# Reading a nanobody interface, one variant at a time

The starting design is a 124-residue nanobody that sits against an Immunity 52 family protein from Enterobacterales, using all three CDR loops and part of its framework.

Target sequence: MALFFDCSHISIDSNGYNLFGRNVFPDRLAVGWMLYIPHIVLTELIPEAARVVPVMDGDNQKGTIIVSTEEIFDGNNKEHIGKANDIEIKLLDLGLLPLMTEL

Starting nanobody: DVQLVESGGGLVQPGGSLRLSCAASGRTFGINYSGWFRQAPGKEREFIGAIVSRNGKTYYAVSEKGRFTISRDNSKNTLYLQMNSLRPEDTAVYYCAAYKSSYYGGEPVPRAYWGQGTLVTVSS

Modelled complex:
């Protein structure tokens, strides 16, 4: 399990989802188990996610946490990989999955 | 720094149609997606659907099935909601919203911008 801190995003991964290239877009942000992004993302736009959690600063939403699976994510589990993959595809469609070089 | 103004609301008979407009002005560069919501008296605000700025793809609430269509005219910075087969339970104030992120548009935090709303009444 790896936790990364960045001013622009925070991701939580386990069993090498990102490290072993299981994400859909090798040059873009990976979802894994949980991804924080500095966007307002409505739950209705990503029904594939297990949870879509607004992160607030007072009355203002500063970002959104997207959770791929309710249970602990396993980067070797095909169903977990599939859920994270589906969310990455949806985020790209929404224009919310940046290239790593854009971060 | 984005102003949104809805128009086109009014009284319409059941079964009728109505097209709402949302004119955007100000610093509109960097809007990721825009959408329509409504709020009936005594109810929570309800998502209708959204359109993505970069590719024009549309998404609709599951409860809204095929009666409403979102479109846009980029030359006029205007978002539309075409409403067909209207029913009395569609009576509400309709709002448009636009969403910017901190990655695009130069905002320090992501922002939601809202119009003041336009009233749609569906009644005999």
């Amino acid at each position: 399990m790896a936790l990364f801190f960045d001013c622009s995003h925070i991701s939580i991964d386990s069993n090498g989802y990102n490290l072993f290239g299981r994400n859909v877009f090798p040059d873009r942000l990976a979802v894994g188990w949980m991804l924080y992004i500095p966007h307002i993302v409505l739950t209705e736009l990503i029904p594939e996610a297990a949870r879509v959690v607004p992160v607030m600063d007072g009355d203002n939403q500063k970002g959104t946490i997207i959770v791929s699976t309710e249970e602990i994510f396993d980067g070797n589990n095909k169903e977990h990989i599939g859920k994270a993959n589906d969310i990455e595809i949806k985020l790209l469609d929404l224009g919310l999955l940046p290239l790593m070089t854009e971060l | 720094d984005v102003q949104l103004v809805e128009s086109g609301g009014g009284l319409v008979q059941p079964g009728g149609s109505l097209r709402l407009s949302c004119a955007a002005s100000g610093r509109t560069f960097g809007i990721n997606y825009s959408g329509w919501f409504r709020q009936a008296p005594g109810k929570e605000r309800e998502f209708i659907g959204a359109i993505v700025s970069r590719n024009g793809k549309t998404y609709y609430a599951v409860s809204e099935k095929g009666r409403f269509t979102i479109s846009r005219d980029n030359s006029k910075n205007t978002l539309y909601l075409q409403m067909n087969s209207l029913r009395p339970e569609d009576t509400a104030v309709y709002y448009c919203a636009a969403y910017k992120s901190s990655y695009y548009g130069g905002e320090p935090v992501p922002r939601a911008y809202w119009g003041q709303g336009t009233l749609v009444t569906v009644s005999s």

Numbering runs sequentially along each chain and follows no antibody scheme. The nanobody's CDR3 lies along a target loop running from P38 to L42, while its framework residues F37 and F47 help cover target L42. CDR2 meets a target helix carrying K90, D93 and L94, and CDR1 reaches target I40, L42, L45 and L96.

All structures and outcomes here are computed predictions, with nothing measured at the bench. Each variant is built from the best design so far, the incumbent, and compared with it. Replacements are always in the nanobody.

## 1. What does Y33R/R111W do to the interface?

Y33 in CDR1 hydrogen-bonds to the backbone of target I40 and rests against L42 and L45, while R111 in CDR3 only grazes I40. With both replaced, predicted binding is far weaker.

The variant has no reliable placement on the target. A likely cause is that arginine puts a charge beside two leucines that suit an aromatic ring, although the new tryptophan may share the blame.

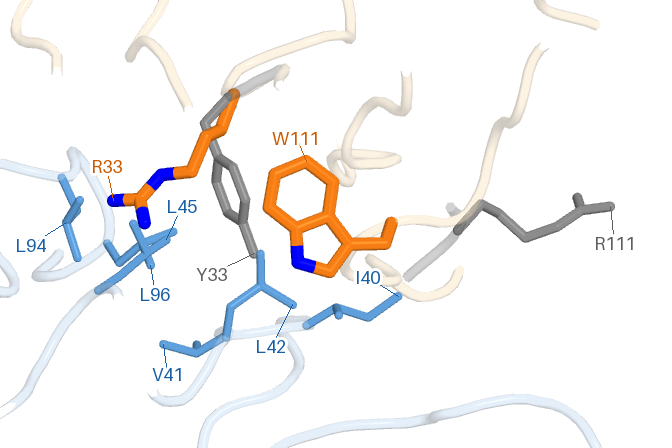
Y33R/R111W is overlaid on the earlier pose near target I40, L42 and L45, with old side chains gray, new ones orange and target residues blue. In every panel, a dashed line is a polar contact in that particular model; some don't hold up in repeat predictions, and the text doesn't count them.

## 2. How does R54S/P110Y fare?

R54 in CDR2 hydrogen-bonds to the backbone of target L92. P110 in CDR3 nestles among target P38, H39, I40 and K62. Predicted affinity comes out much lower, and the complex no longer settles into a trustworthy arrangement.

Proline is compact and restrains its loop, so tyrosine could both crowd the site and loosen CDR3. This pair alone cannot separate the two replacements.

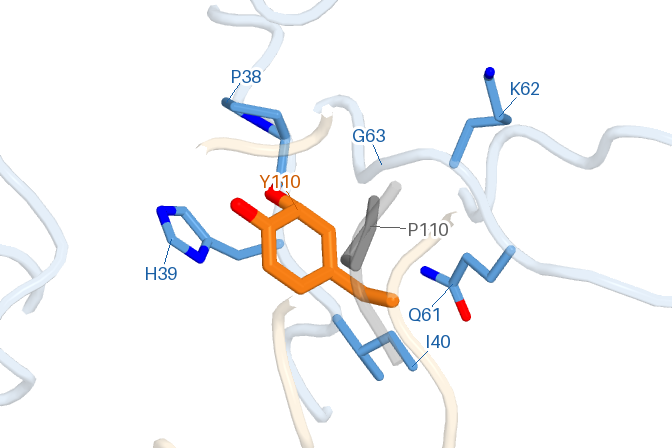
P110Y is shown with target P38, H39, I40 and K62.

## 3. What comes of the larger rings in N55Y/Y103W?

N55 in CDR2 hydrogen-bonds to the backbone of target D93, and Y103 in CDR3 lies against P38, H39 and the target's own L103. Predicted binding is about the same, so the incumbent stays.

W103 adds target I37, L96 and P98 to the old contacts, and nanobody Y104 gains a hydrogen bond to target E102. Y55 loses the backbone bond and merely brushes target L92 and D93. Gains and losses may cancel, or neither may matter much.

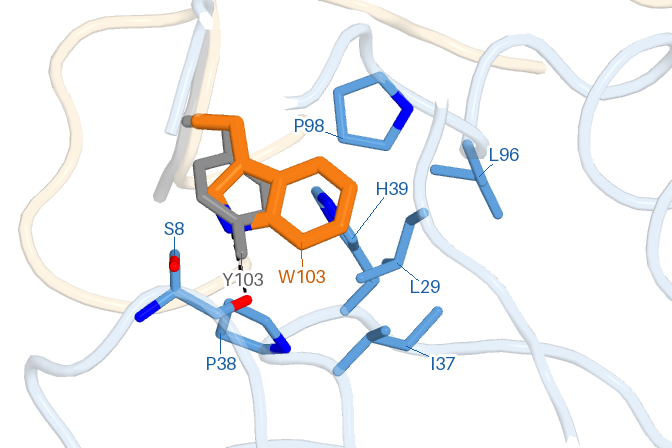
Y103W appears beside target I37, P38, H39, L96 and P98.

## 4. Does N32V make a difference?

N32 in CDR1 leans on target L96. Replacing it with valine leaves predicted affinity essentially unchanged, and asparagine is kept.

V32 touches the same leucine. A nonpolar side chain seems a natural partner for it, but valine finds no additional neighbors, which may be why it offers no advantage.

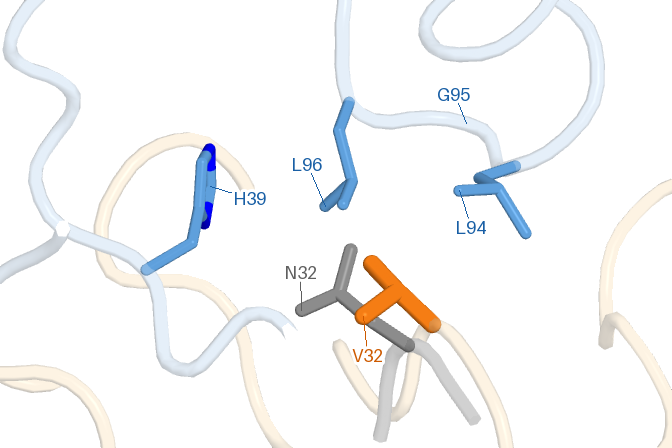
N32V is drawn with target H39, L94, G95 and L96.

## 5. What does R54S do alone?

This variant replaces only R54, the arginine that bonds to the backbone of target L92. Predicted binding holds roughly level, and the starting design remains the incumbent.

S54 makes just a glancing contact with target D93, so the arginine's hydrogen bond looks dispensable. That points to P110Y as the probable source of the loss in variant 2.

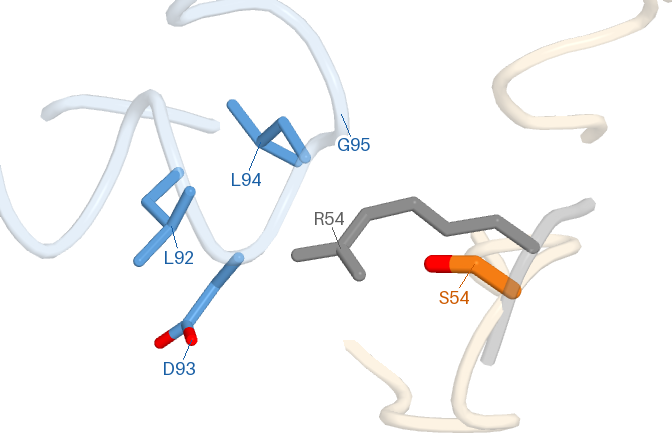
R54S is shown near target L92 through G95.

## 6. How does the target respond to R111Y?

Nanobody R111 sits at the fringe of the interface, just within reach of target I40. With tyrosine there, predicted affinity hardly moves, and the replacement is not kept.

Y111 is equally marginal, and elsewhere nanobody Y59 loses contact with target L94. Since position 111 accepts one aromatic ring, Y33R becomes the stronger suspect in variant 1, though tryptophan is bulkier than tyrosine.

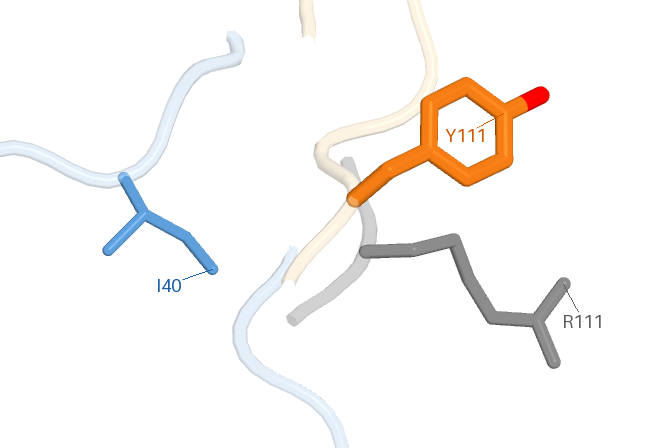
R111Y appears next to target I40.

## 7. What happens with R54L/Y99R?

R54 has its backbone bond to target L92, and Y99 in CDR3 covers target I40 and L42. The pair makes predicted binding far weaker.

No dependable bound structure emerges. Position 54 has already given up arginine without harm, so the likelier problem is R99, which would place a charge against two hydrophobic side chains.

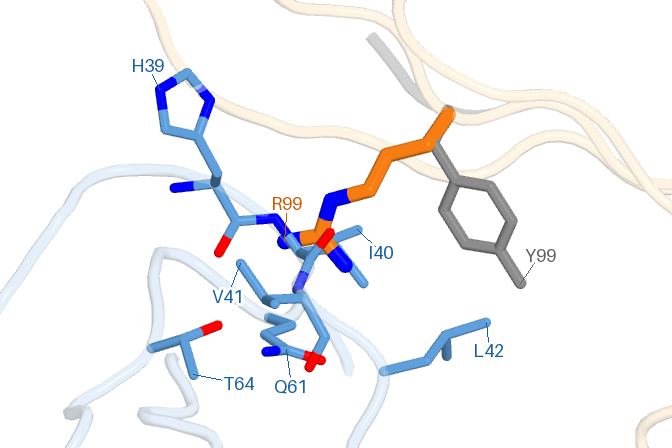
Y99R is overlaid on the earlier pose beside target H39, I40 and L42.

## 8. How do the leucines of Y33L/Y103L compare with tyrosines?

Y33 bonds to the backbone of target I40 and contacts L42 and L45, while nanobody Y103 meets target P38, H39 and L103. Predicted affinity is much lower with the leucines, and the binding geometry becomes uncertain.

Leucine is hydrophobic but lacks tyrosine's reach, flat face and hydroxyl. Both variants that remove Y33 fare badly, suggesting that its combination of ring and hydrogen bond matters, although neither changes it alone.

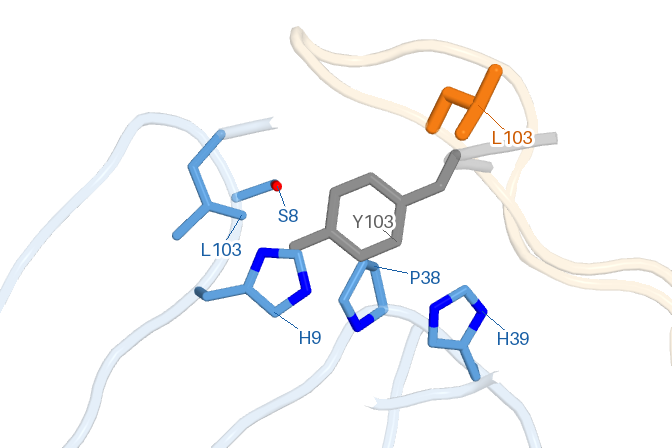
Nanobody Y103L is drawn with target H9, P38, H39 and L103.

## 9. Where does Y59R/S101G leave the design?

Y59 in CDR2 lies across target L45, K90 and L94, and S101 in CDR3 touches target H39. There is little change in predicted binding, so the incumbent stands.

R59 keeps target L45 and K90 but brings its positive charge close to the lysine's. G101 scarcely reaches target H39, and nanobody N55 loses its backbone bond to target D93. These look like costs, so the contacts do not explain the even result.

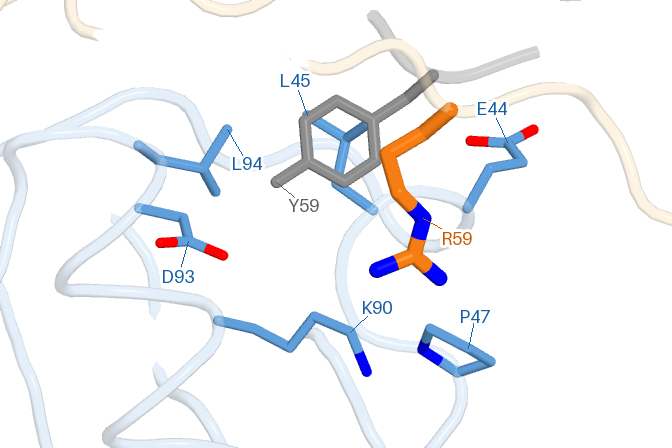
Y59R is shown among target L45, K90, D93 and L94.

## 10. What is the effect of V52W?

V52 in CDR2 sits against L94 on the target helix. This single replacement makes predicted affinity far lower.

The nanobody can no longer be placed with confidence. Both side chains are hydrophobic, so size and shape are the probable issue: a space that fits valine may not hold tryptophan's double ring without pushing CDR2 away.

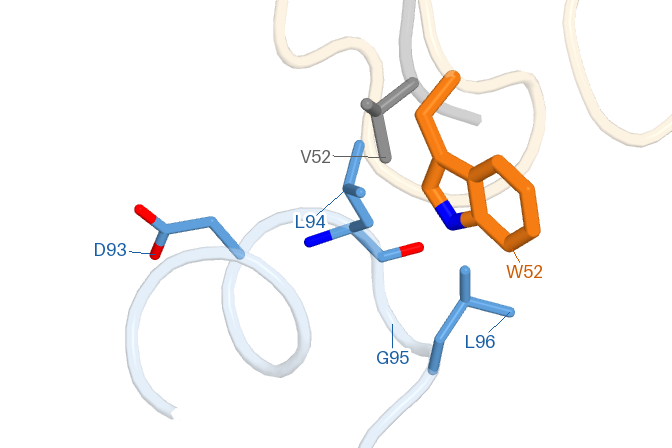
V52W appears with target D93 through L96.

## 11. How does Y99W/S101H play out?

Y99 covers target I40 and L42, and S101 meets target H39. When both grow larger, predicted binding is weaker, and the variant is set aside.

W99 and H101 keep the same partners, but nanobody N32 comes away from target L96. The added bulk may shift how the nanobody sits, though neither replacement can be singled out.

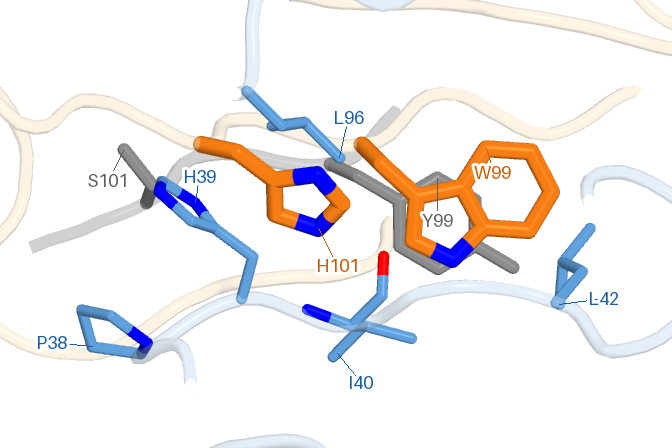
Y99W/S101H is drawn with target H39, I40, L42 and L96.

## 12. What follows from K57R/P110Y?

K57 in CDR2 forms a salt bridge with target D93, and P110 fits among target P38, H39, I40 and K62. The result is much lower predicted affinity, with no convincing bound arrangement.

Arginine preserves the charge that the salt bridge needs. P110Y, meanwhile, now features in two large losses with different companions, making it the more plausible cause.

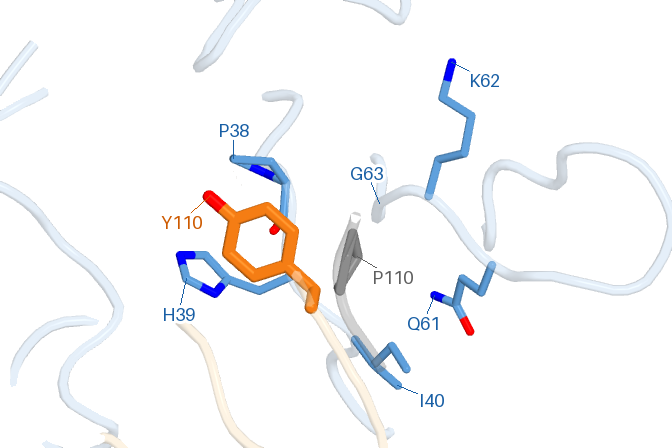
P110Y is shown amid target P38, H39, I40, Q61 and K62.

## 13. What does trading two charges away in R54I/K100A do?

R54 bonds to the backbone of target L92, whereas K100 in CDR3 has no consistent contact with the target. Predicted binding is stronger, and this variant becomes the incumbent.

I54 only skims target G95, and A100 has no regular partner either, so direct contacts do not account for the gain. Reduced positive charge or altered loop preferences might contribute. Both replacements carry forward, with the credit unassigned.

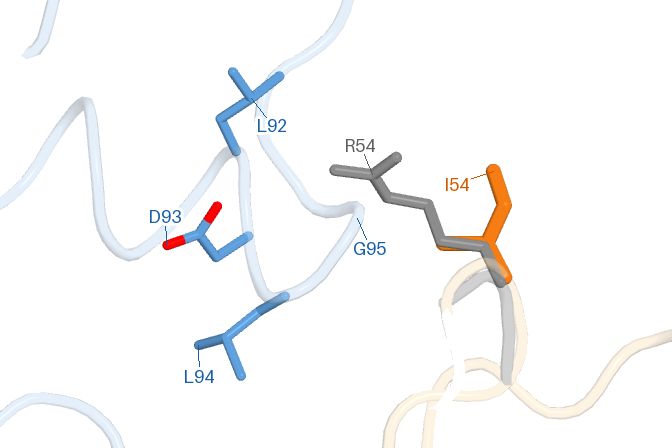
R54I appears near target L92 through G95.

## 14. Does ring size matter in Y59W?

Nanobody Y59 rests on target L45, K90 and L94. Tryptophan gives about the same predicted affinity as the new incumbent, so tyrosine stays.

W59 retains target L45 and K90 and exchanges L94 for D93. Together with variant 9, this suggests a forgiving position where several long side chains can span the same surface.

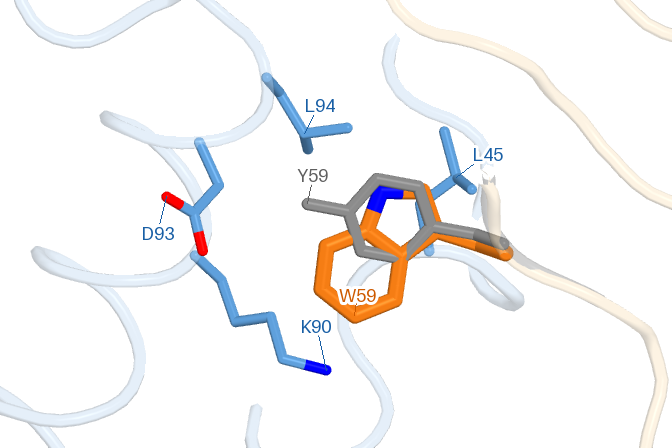
Y59W is drawn against target L45, K90, D93 and L94.

## 15. How does Y99F/V109L compare?

In CDR3, Y99 contacts target I40 and L42, and V109 touches target K62. Predicted affinity is higher, and both replacements join the incumbent.

F99 keeps both hydrophobic partners, while L109 reaches target N60 as well as K62. Nanobody S101 and Y103 lose their packing against target H39 and H9, respectively. Phenylalanine may suit the nonpolar patch by offering a ring without a hydroxyl, a charge or tryptophan's bulk, but leucine's longer reach could also contribute.

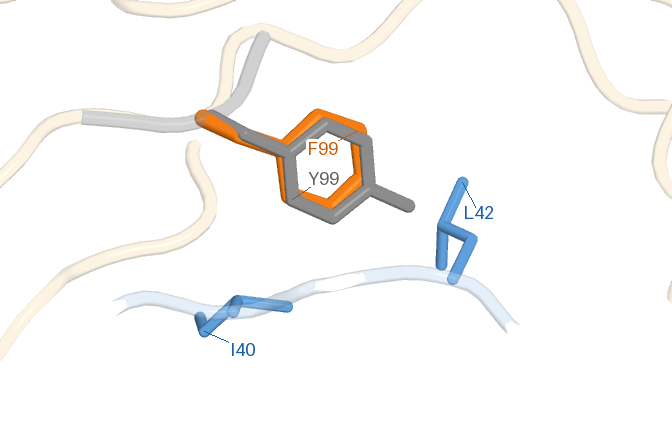
Y99F is shown with target I40 and L42.

## 16. What changes with P108I?

P108 in CDR3 makes no lasting contact with the target. With isoleucine in its place, predicted binding is stronger, and the variant takes over as incumbent.

I108 now presses against target P38. The gain belongs to this one replacement, probably through the added nonpolar contact, though removing proline's backbone restraint may also help the loop settle.

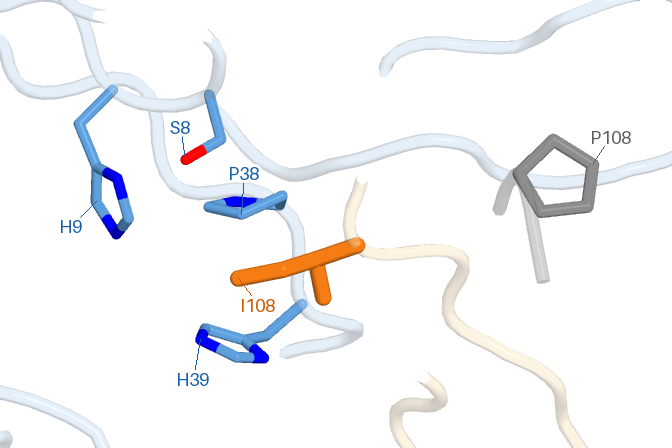
P108I appears near target H9, P38 and H39, with the old nanobody overlaid on the new pose.

## 17. What results from P110H/R111K?

P110 still sits among target P38, H39, I40 and K62, while R111 lightly touches target I40 and N60. Predicted affinity is far lower, and the incumbent is retained.

H110 hydrogen-bonds to target N60, and K111 lies against target I40 and K62. However, the proline's contacts are gone, as is the one between nanobody I108 and target P38. As with tyrosine at 110, a larger residue probably spoils a close fit, although R111K is not tested separately.

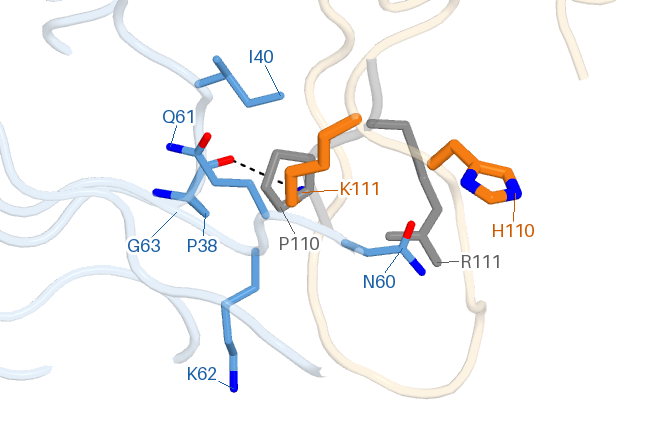
P110H/R111K is shown with target P38, I40, N60 and K62, with the old nanobody overlaid on the new pose.

## 18. How does N32R/L109V turn out?

N32 leans on target L96, and in the current incumbent nanobody L109 no longer has a persistent target contact. Predicted binding is much the same, so neither replacement is adopted.

R32 still meets target L96, and V109 stays unengaged. Position 32 appears tolerant. The result also hints that Y99F mattered more than V109L in variant 15, but the loop has since changed at position 108.

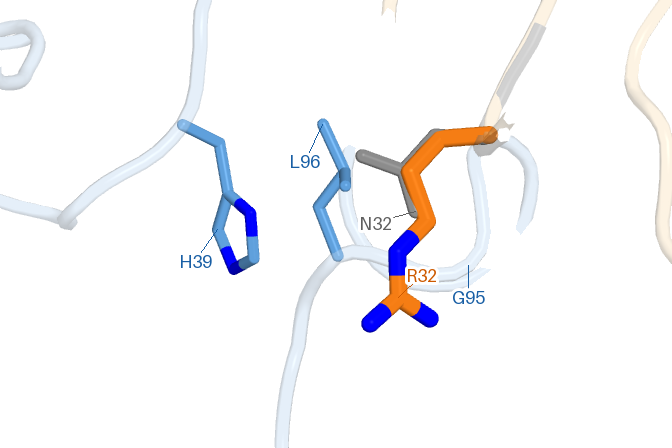
N32R is drawn beside target H39, G95 and L96.

## The resulting design

The best design overall is variant 16, which carries R54I/Y99F/K100A/P108I/V109L. Its predicted affinity is far higher than the starting design's, and its interface is modelled with confidence.

Final nanobody: DVQLVESGGGLVQPGGSLRLSCAASGRTFGINYSGWFRQAPGKEREFIGAIVSINGKTYYAVSEKGRFTISRDNSKNTLYLQMNSLRPEDTAVYYCAAFASSYYGGEILPRAYWGQGTLVTVSS

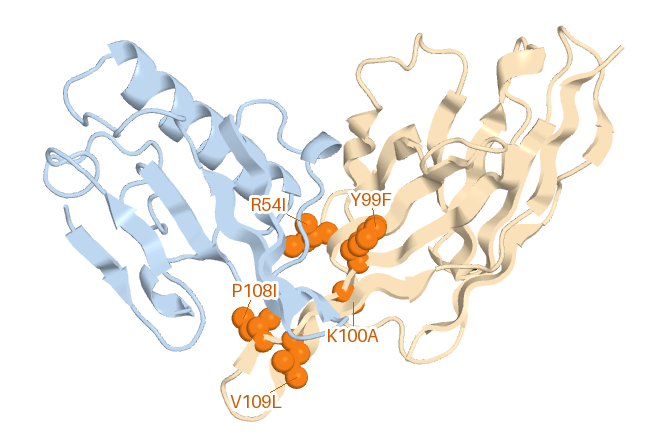
The whole final complex shows the target in pale blue and the nanobody in pale orange, with side chains that differ from the start as orange spheres.

## What this target wants from a binder

The predictions favor closely fitted, mostly nonpolar coverage of the target's P38 to L42 loop and nearby L45. In the final nanobody, Y33 covers target L42 and L45 while hydrogen-bonding to the backbones of I40 and L42. Nanobody F37, F47 and F99 add aromatic rings around the same patch. Compact P110 fits between that loop and target K62, I108 adds a hydrophobic contact with target P38, and small, polar S101 bonds to target H39.

Along the target's K90 to L94 helix, the favored design places a small hydrophobic V52 against L94 and a positive K57 by D93. Nanobody positions 32, 54, 59 and 111 appear more permissive.

The predictions argue against tryptophan at nanobody position 52. From paired replacements, they also discourage removing Y33, putting a charge at 99, enlarging 99 and 101 together, or swapping P110 for a bigger ring. They favor keeping that core snug and extending nonpolar contact at its edge.